Variants of a minibinder against mRNA interferase

The binder covers a patch of mRNA interferase made of an exposed strand, a neighboring helix and the loops around them. All structures and binding outcomes here come from computed predictions, not from measurement.

Target sequence: MKSKTFSNIREIKRGQIYMVNFDPTVGHEIKKTRPAVVIQNDLGNRFSSTTIVAAVTGNGKKFKKAPVCVLIAKDTTKLKKESIILLNQIRTIDKQRLTHFIDILPELTMKELNIQLKISLDLE

Starting binder, 73 residues: GPPIWLKISEKTVFSEKRKLTLTLRVLYEPKNGVFSATVIIRKGRKPIVVQSAVSKSLETVERFGEEFLKDWQ

Here is the predicted structure of the unmutated complex.
């Protein structure tokens, strides 16, 4: 007998951080299961089977070479260590790749993310 | 309604060596008690590099911003 609890299924919203299974991948794409931030608008999040995320990594030394990133210091969110949101590592994924909810970014963090996302995609 | 964030500081320097404009902006969001430092590097008017740090410590974000500026000057 399996127990299903739909009350534990969180509606996906922009700014939420989830663990995401990125595998399989090719080449230099982000791999493995790791945190990611939902960046798709909430109309899309509600009505699509897919969402769009930006990958999160804990390797701080890599951010010195990235053209766009947001560093989140330890204890600023429920991420357990200093983390970097990579706005040049965005991906459309099936919602089934989301494994569990971690936290929601502060509004200021989303402001910084939005600026960098526009630059990453050459938008005004 | 009240502003979501407040500007703490902003400074812009020009790197003659690299022909780049570098801006460091520090913001504060009272609701969550977090600061951000963002460094924007422009060639002409076009931003080509943007990095930010977000922390509950002003010192942490200021150090990030100053170190990043130093690396790109």

The binder's fourth strand pairs with the target backbone from P67 to A73, while its sheet and an N-terminal loop lie against target helix residues E107, L108, K111 and E112. Each candidate is built on, and compared with, the best design so far, called the incumbent.

Candidate 1 changes W to E at position 5 and S to W at position 52. Loop residue W5 rests on target L108 and K111; S52 pairs with the target strand and hydrogen bonds to E112 and Q116. Predicted affinity decreases sharply, and no reliable pose emerges. Lost hydrophobic cover, crowding at position 52, or both could be responsible.

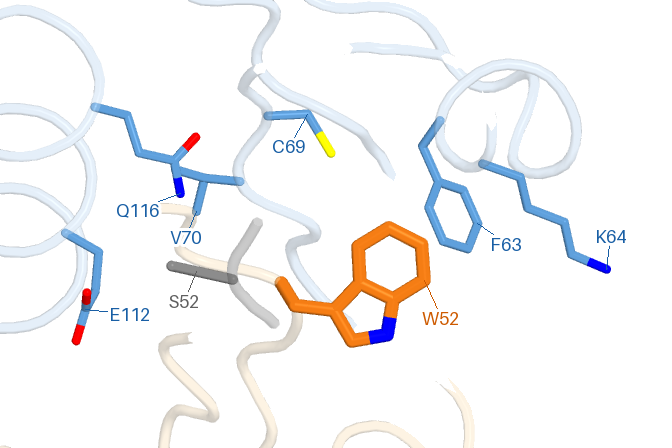
S to W at position 52, overlaid on the earlier pose, with the old side chain gray, the new one orange, and target residues including C69, E112 and Q116 blue. Each close-up shows one of several predicted models, with close polar atoms joined by dashes; the text goes by what most predictions agree on, which may be fewer bonds.

Candidate 2 changes V to W at position 54, where valine touches target T109 and makes backbone hydrogen bonds to L71 and A73. The mutation is computed to be strongly unfavorable. The binder cannot be placed with confidence, perhaps because the indole is too large for this end of the paired strands.

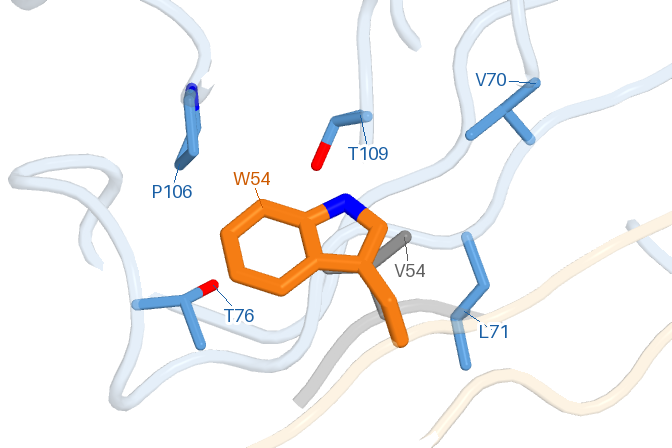
V to W at position 54, with target L71, T76 and T109.

Candidate 3 changes W to F at position 5, over target L108 and K111. It outperforms the start in silico by a wide margin and becomes the incumbent. F5 keeps both contacts and adds target E107. The smaller ring probably fits better between the leucine and the aliphatic stems of its charged neighbors.

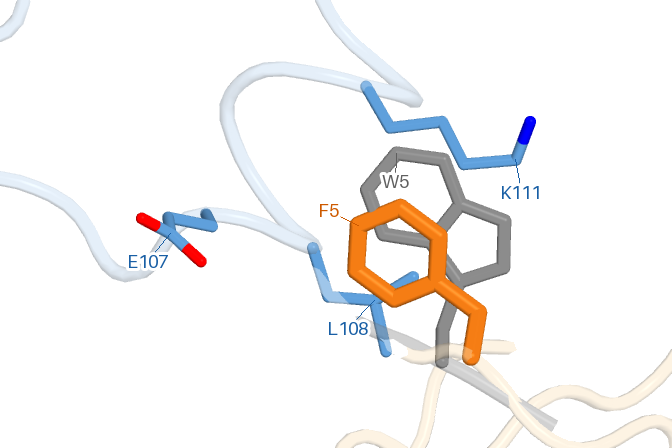
W to F at position 5, with target E107, L108 and K111.

Candidate 4 changes F to L at position 5 and S to K at position 36. F5 covers target E107, L108 and K111, while S36, in the third strand, touches target L108 and hydrogen bonds to E112. The predicted effect is strongly negative. No dependable pose remains, and the two mutations cannot be separated here.

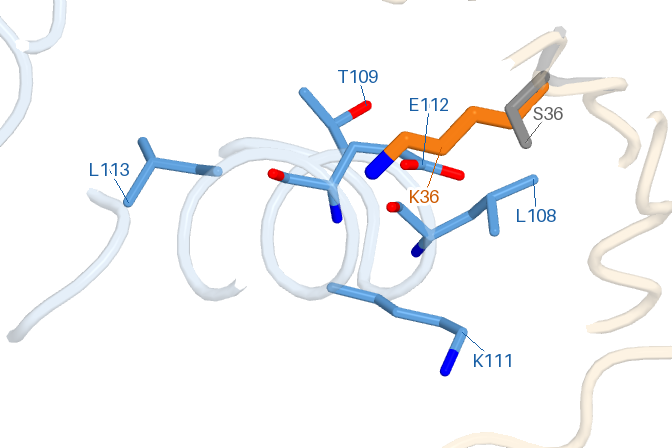
S to K at position 36, overlaid on the earlier pose, with target L108, T109 and E112.

Candidate 5 changes F to K at position 5, replacing the ring that lies on target E107, L108 and K111. This is predicted to weaken binding greatly. K5 sits near the like charge of target K111, and binder S36 loses its hydrogen bond to target E112. Lost packing, possibly compounded by repulsion, is the likely cause.

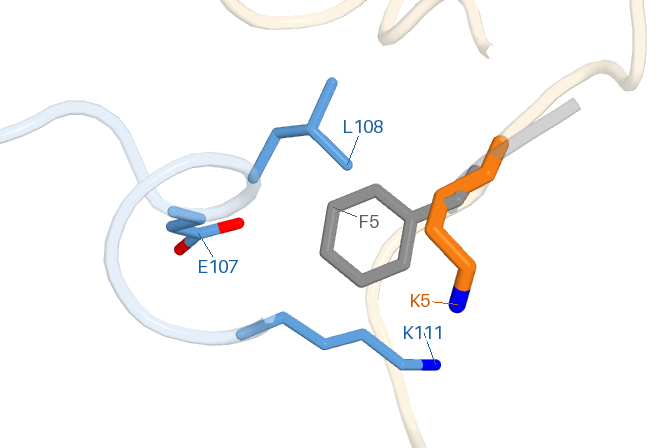
F to K at position 5, with target E107, L108 and K111.

Candidate 6 changes V to A at position 50. This fourth-strand valine bonds to the backbone of target P67 and leans on Q116 and I119. Predicted affinity increases, and A50 joins F5 in the incumbent. Alanine keeps the backbone bond but loses the packing in this model, so the contacts do not explain the gain. A smaller side chain may let the strand settle more easily.

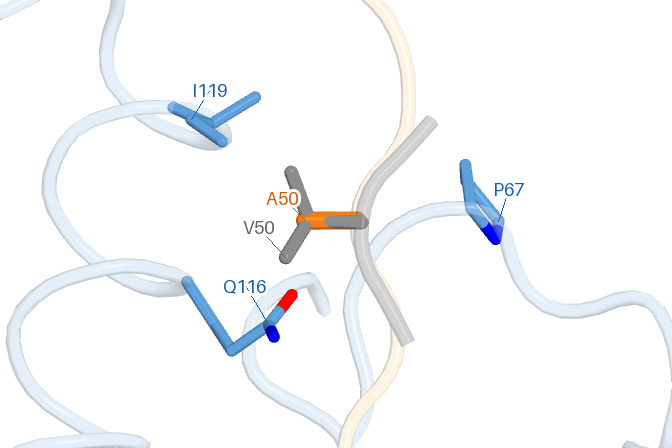
V to A at position 50, with target P67, Q116 and I119.

Candidate 7 changes F to N at position 5 and L to V at position 27, in the second strand. Both old residues cover target L108 and K111. The pair underperforms in silico. N5 only grazes these residues, V27 reaches L108 alone, and binder R25 loses a salt bridge to target E112. Thinner cover of the helix is a plausible reason.

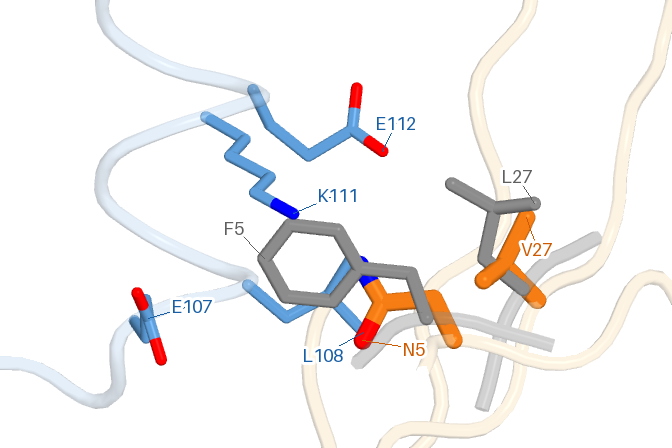
F to N at position 5 and L to V at position 27, with target L108, K111 and E112.

Candidate 8 changes Q to N at position 51, where glutamine touches target C69 and hydrogen bonds to the backbone of K64 and A66. Predicted affinity is about the same, and Q51 stays. The shorter amide keeps the C69 contact without those bonds, suggesting that they add little.

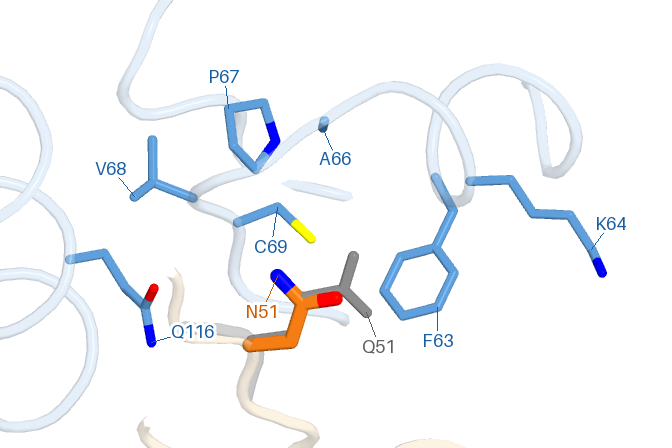
Q to N at position 51, with target K64, A66 and C69.

Candidate 9 changes V to L at position 54, next to target T109. The computed effect is roughly neutral, so the incumbent stands. Leucine preserves the strand pairing and also reaches target V70, I72 and L108, while binder V34 loses contact with target L108. The gains and the loss may cancel.

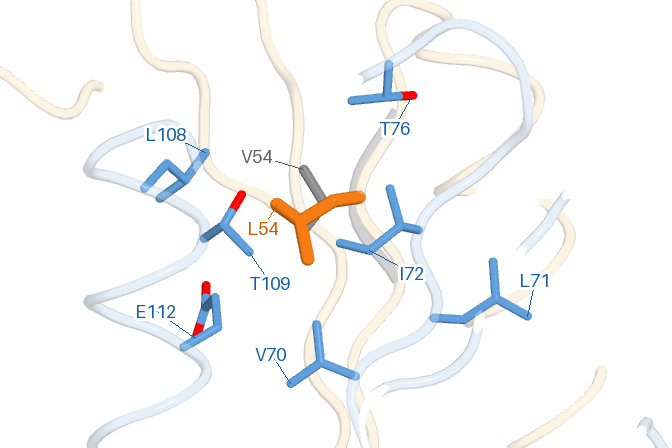
V to L at position 54, with target V70, I72, L108 and T109.

Candidate 10 changes F to Q at position 5 and S to N at position 55. F5 spans target E107, L108 and K111, whereas S55 only brushes target A73 and T76. The combination is computed to be unfavorable. Q5 touches target L108 and hydrogen bonds to K111, and N55 meets target A73. These contacts probably do not make up for the ring.

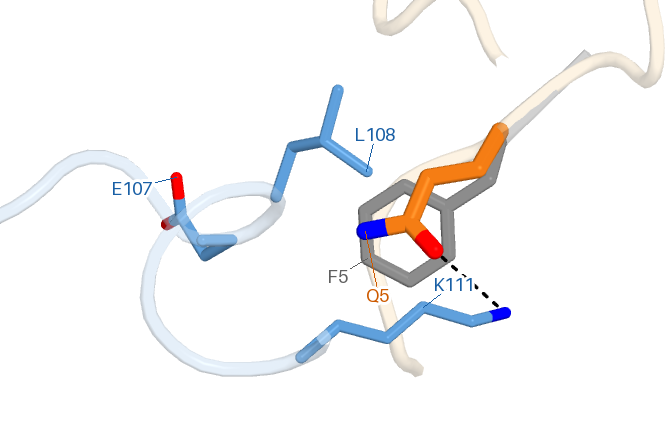
F to Q at position 5, with target E107, L108 and K111.

Candidate 11 changes S to N at position 52. Serine pairs with target C69 and L71, fits against V70 and E112, and hydrogen bonds to Q116. Predicted affinity decreases steeply. Asparagine keeps the pairing and packing but loses the Q116 bond, and the bond from binder S36 to target E112 also disappears. The site seems to have room only for a small side chain.

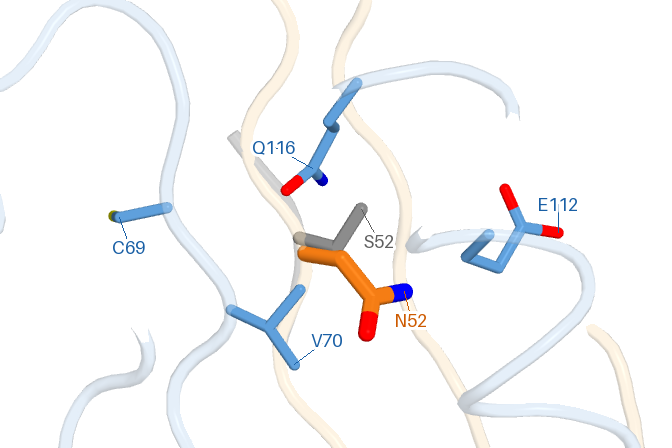
S to N at position 52, with target C69, V70, E112 and Q116.

Candidate 12 changes F to R at position 5 and E to G at position 29. Both old residues touch target E107 and L108, and second-strand E29 also hydrogen bonds to the L108 backbone. Together the mutations are predicted to weaken binding. R5 still lies along target L108 and K111 but misses E107, and G29 hardly reaches the target. Either loss could matter.

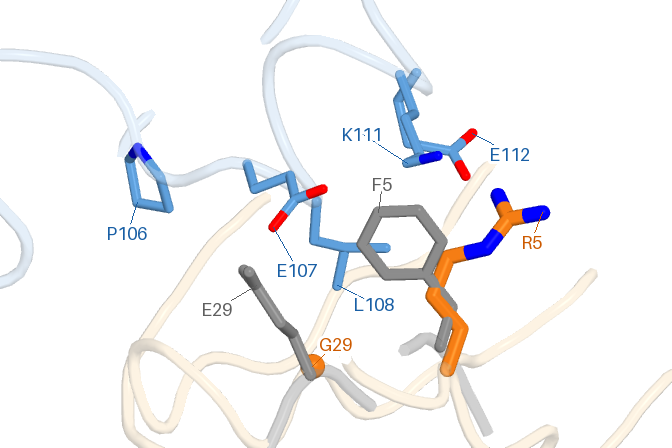
F to R at position 5 and E to G at position 29, with target E107, L108 and K111.

Candidate 13 changes F to S at position 5 and L to Y at position 27, both over target L108 and K111. In silico, it underperforms by a large margin. S5 makes only glancing contact, and Y27 touches target L108 but not K111. A ring at position 27 apparently cannot stand in for one at position 5.

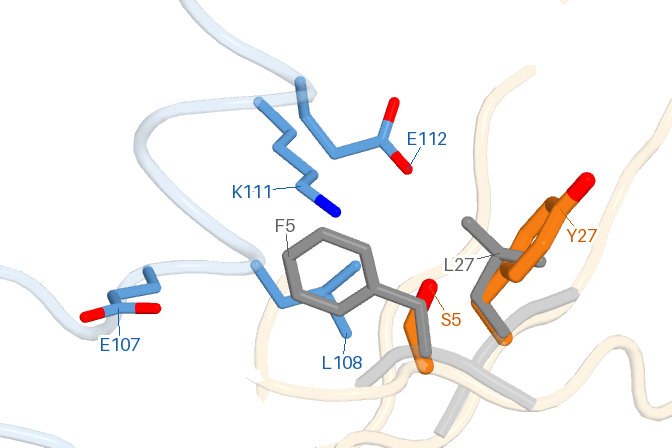
F to S at position 5 and L to Y at position 27, with target E107, L108 and K111.

Candidate 14 changes V to A at position 49 and F to I at position 64. V49 rests on target P67, while F64, in the binder's helix, has no consistent target contact. The predicted effect is positive, and both mutations enter the incumbent. A49 still meets target P67, and I64 just skims target L71. These contacts offer no clear explanation, and neither mutation can be credited alone.

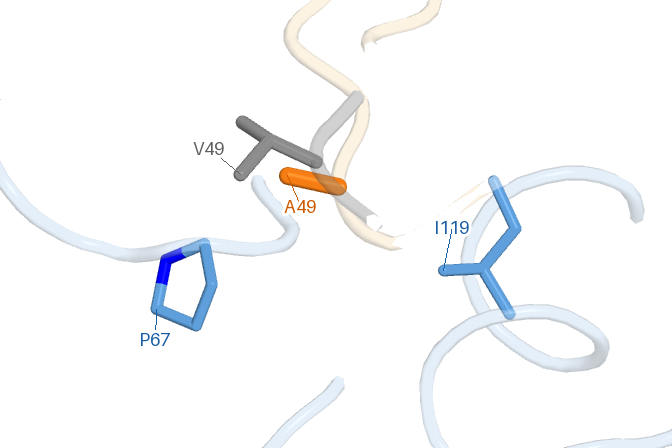
V to A at position 49, with target P67 and I119.

Candidate 15 changes K to N at position 46 and V to A at position 54. K46 forms a salt bridge with target D122, and V54 touches target T109. Predicted binding is essentially unchanged, and neither mutation is kept. Both contacts vanish, but A54 retains the strand pairing and adds a backbone hydrogen bond to target T76. The lost contacts may be minor, or offset by this bond.

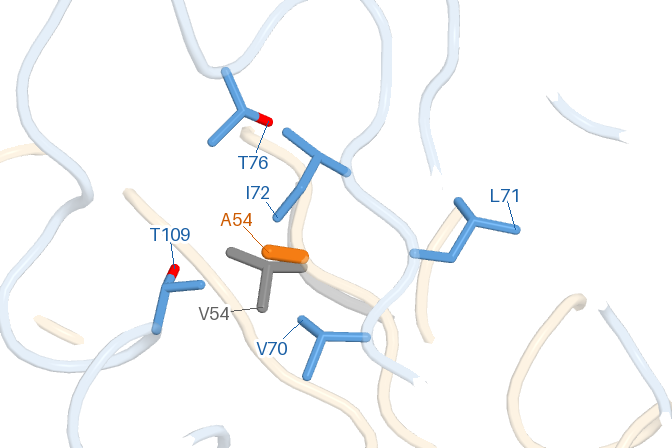
V to A at position 54, with target L71, T76 and T109.

Candidate 16 changes S to K at position 36 alone, where serine touches target L108 and hydrogen bonds to E112. This is computed to be highly unfavorable. Lysine gains a salt bridge to target E112 and a bond to the L108 backbone, but binder F5 loses contact with target E107 and K111. The long side chain probably disturbs nearby packing at a cost that the charge pair cannot repay.

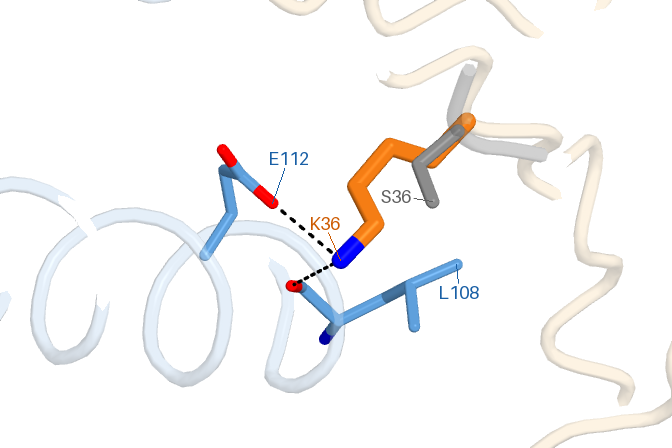
S to K at position 36, with target L108 and E112.

The best design overall is candidate 14, which carries F5, A49, A50 and I64. Its interface is modelled with confidence, and its predicted binding is far stronger than that of the start.

Final sequence: GPPIFLKISEKTVFSEKRKLTLTLRVLYEPKNGVFSATVIIRKGRKPIAAQSAVSKSLETVERIGEEFLKDWQ

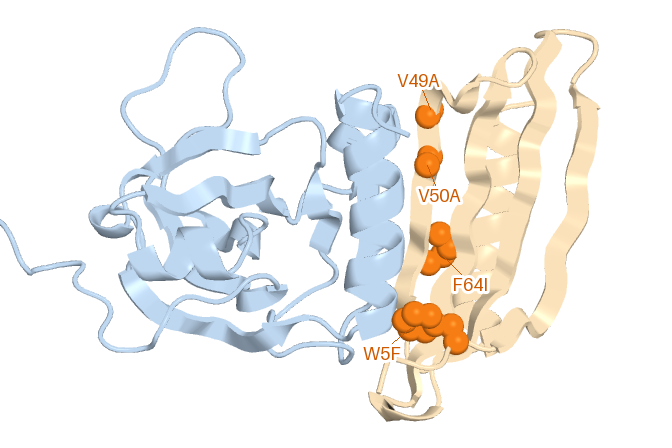
The final complex, with the target pale blue, the binder pale orange, and side chains that differ from the start as orange spheres.

The predictions favor a binder that pairs positions 50, 52 and 54 with the target backbone and covers the helix around target L108. Phenylalanine is the best residue tried at binder position 5, supported by L27 and E29, although those two are never varied alone. Serine is favored at positions 36 and 52, where a small hydroxyl side chain can bond to target E112 or Q116. Alanine is preferred to valine at position 50, and A49 with I64 is favorable as a pair.

The predictions tolerate asparagine at binder position 51 and leucine at 54, as well as alanine at 54 together with asparagine at 46. They argue against polar or charged residues at position 5, tryptophan at 54, and larger side chains at 36 or 52, even one that offers a new salt bridge.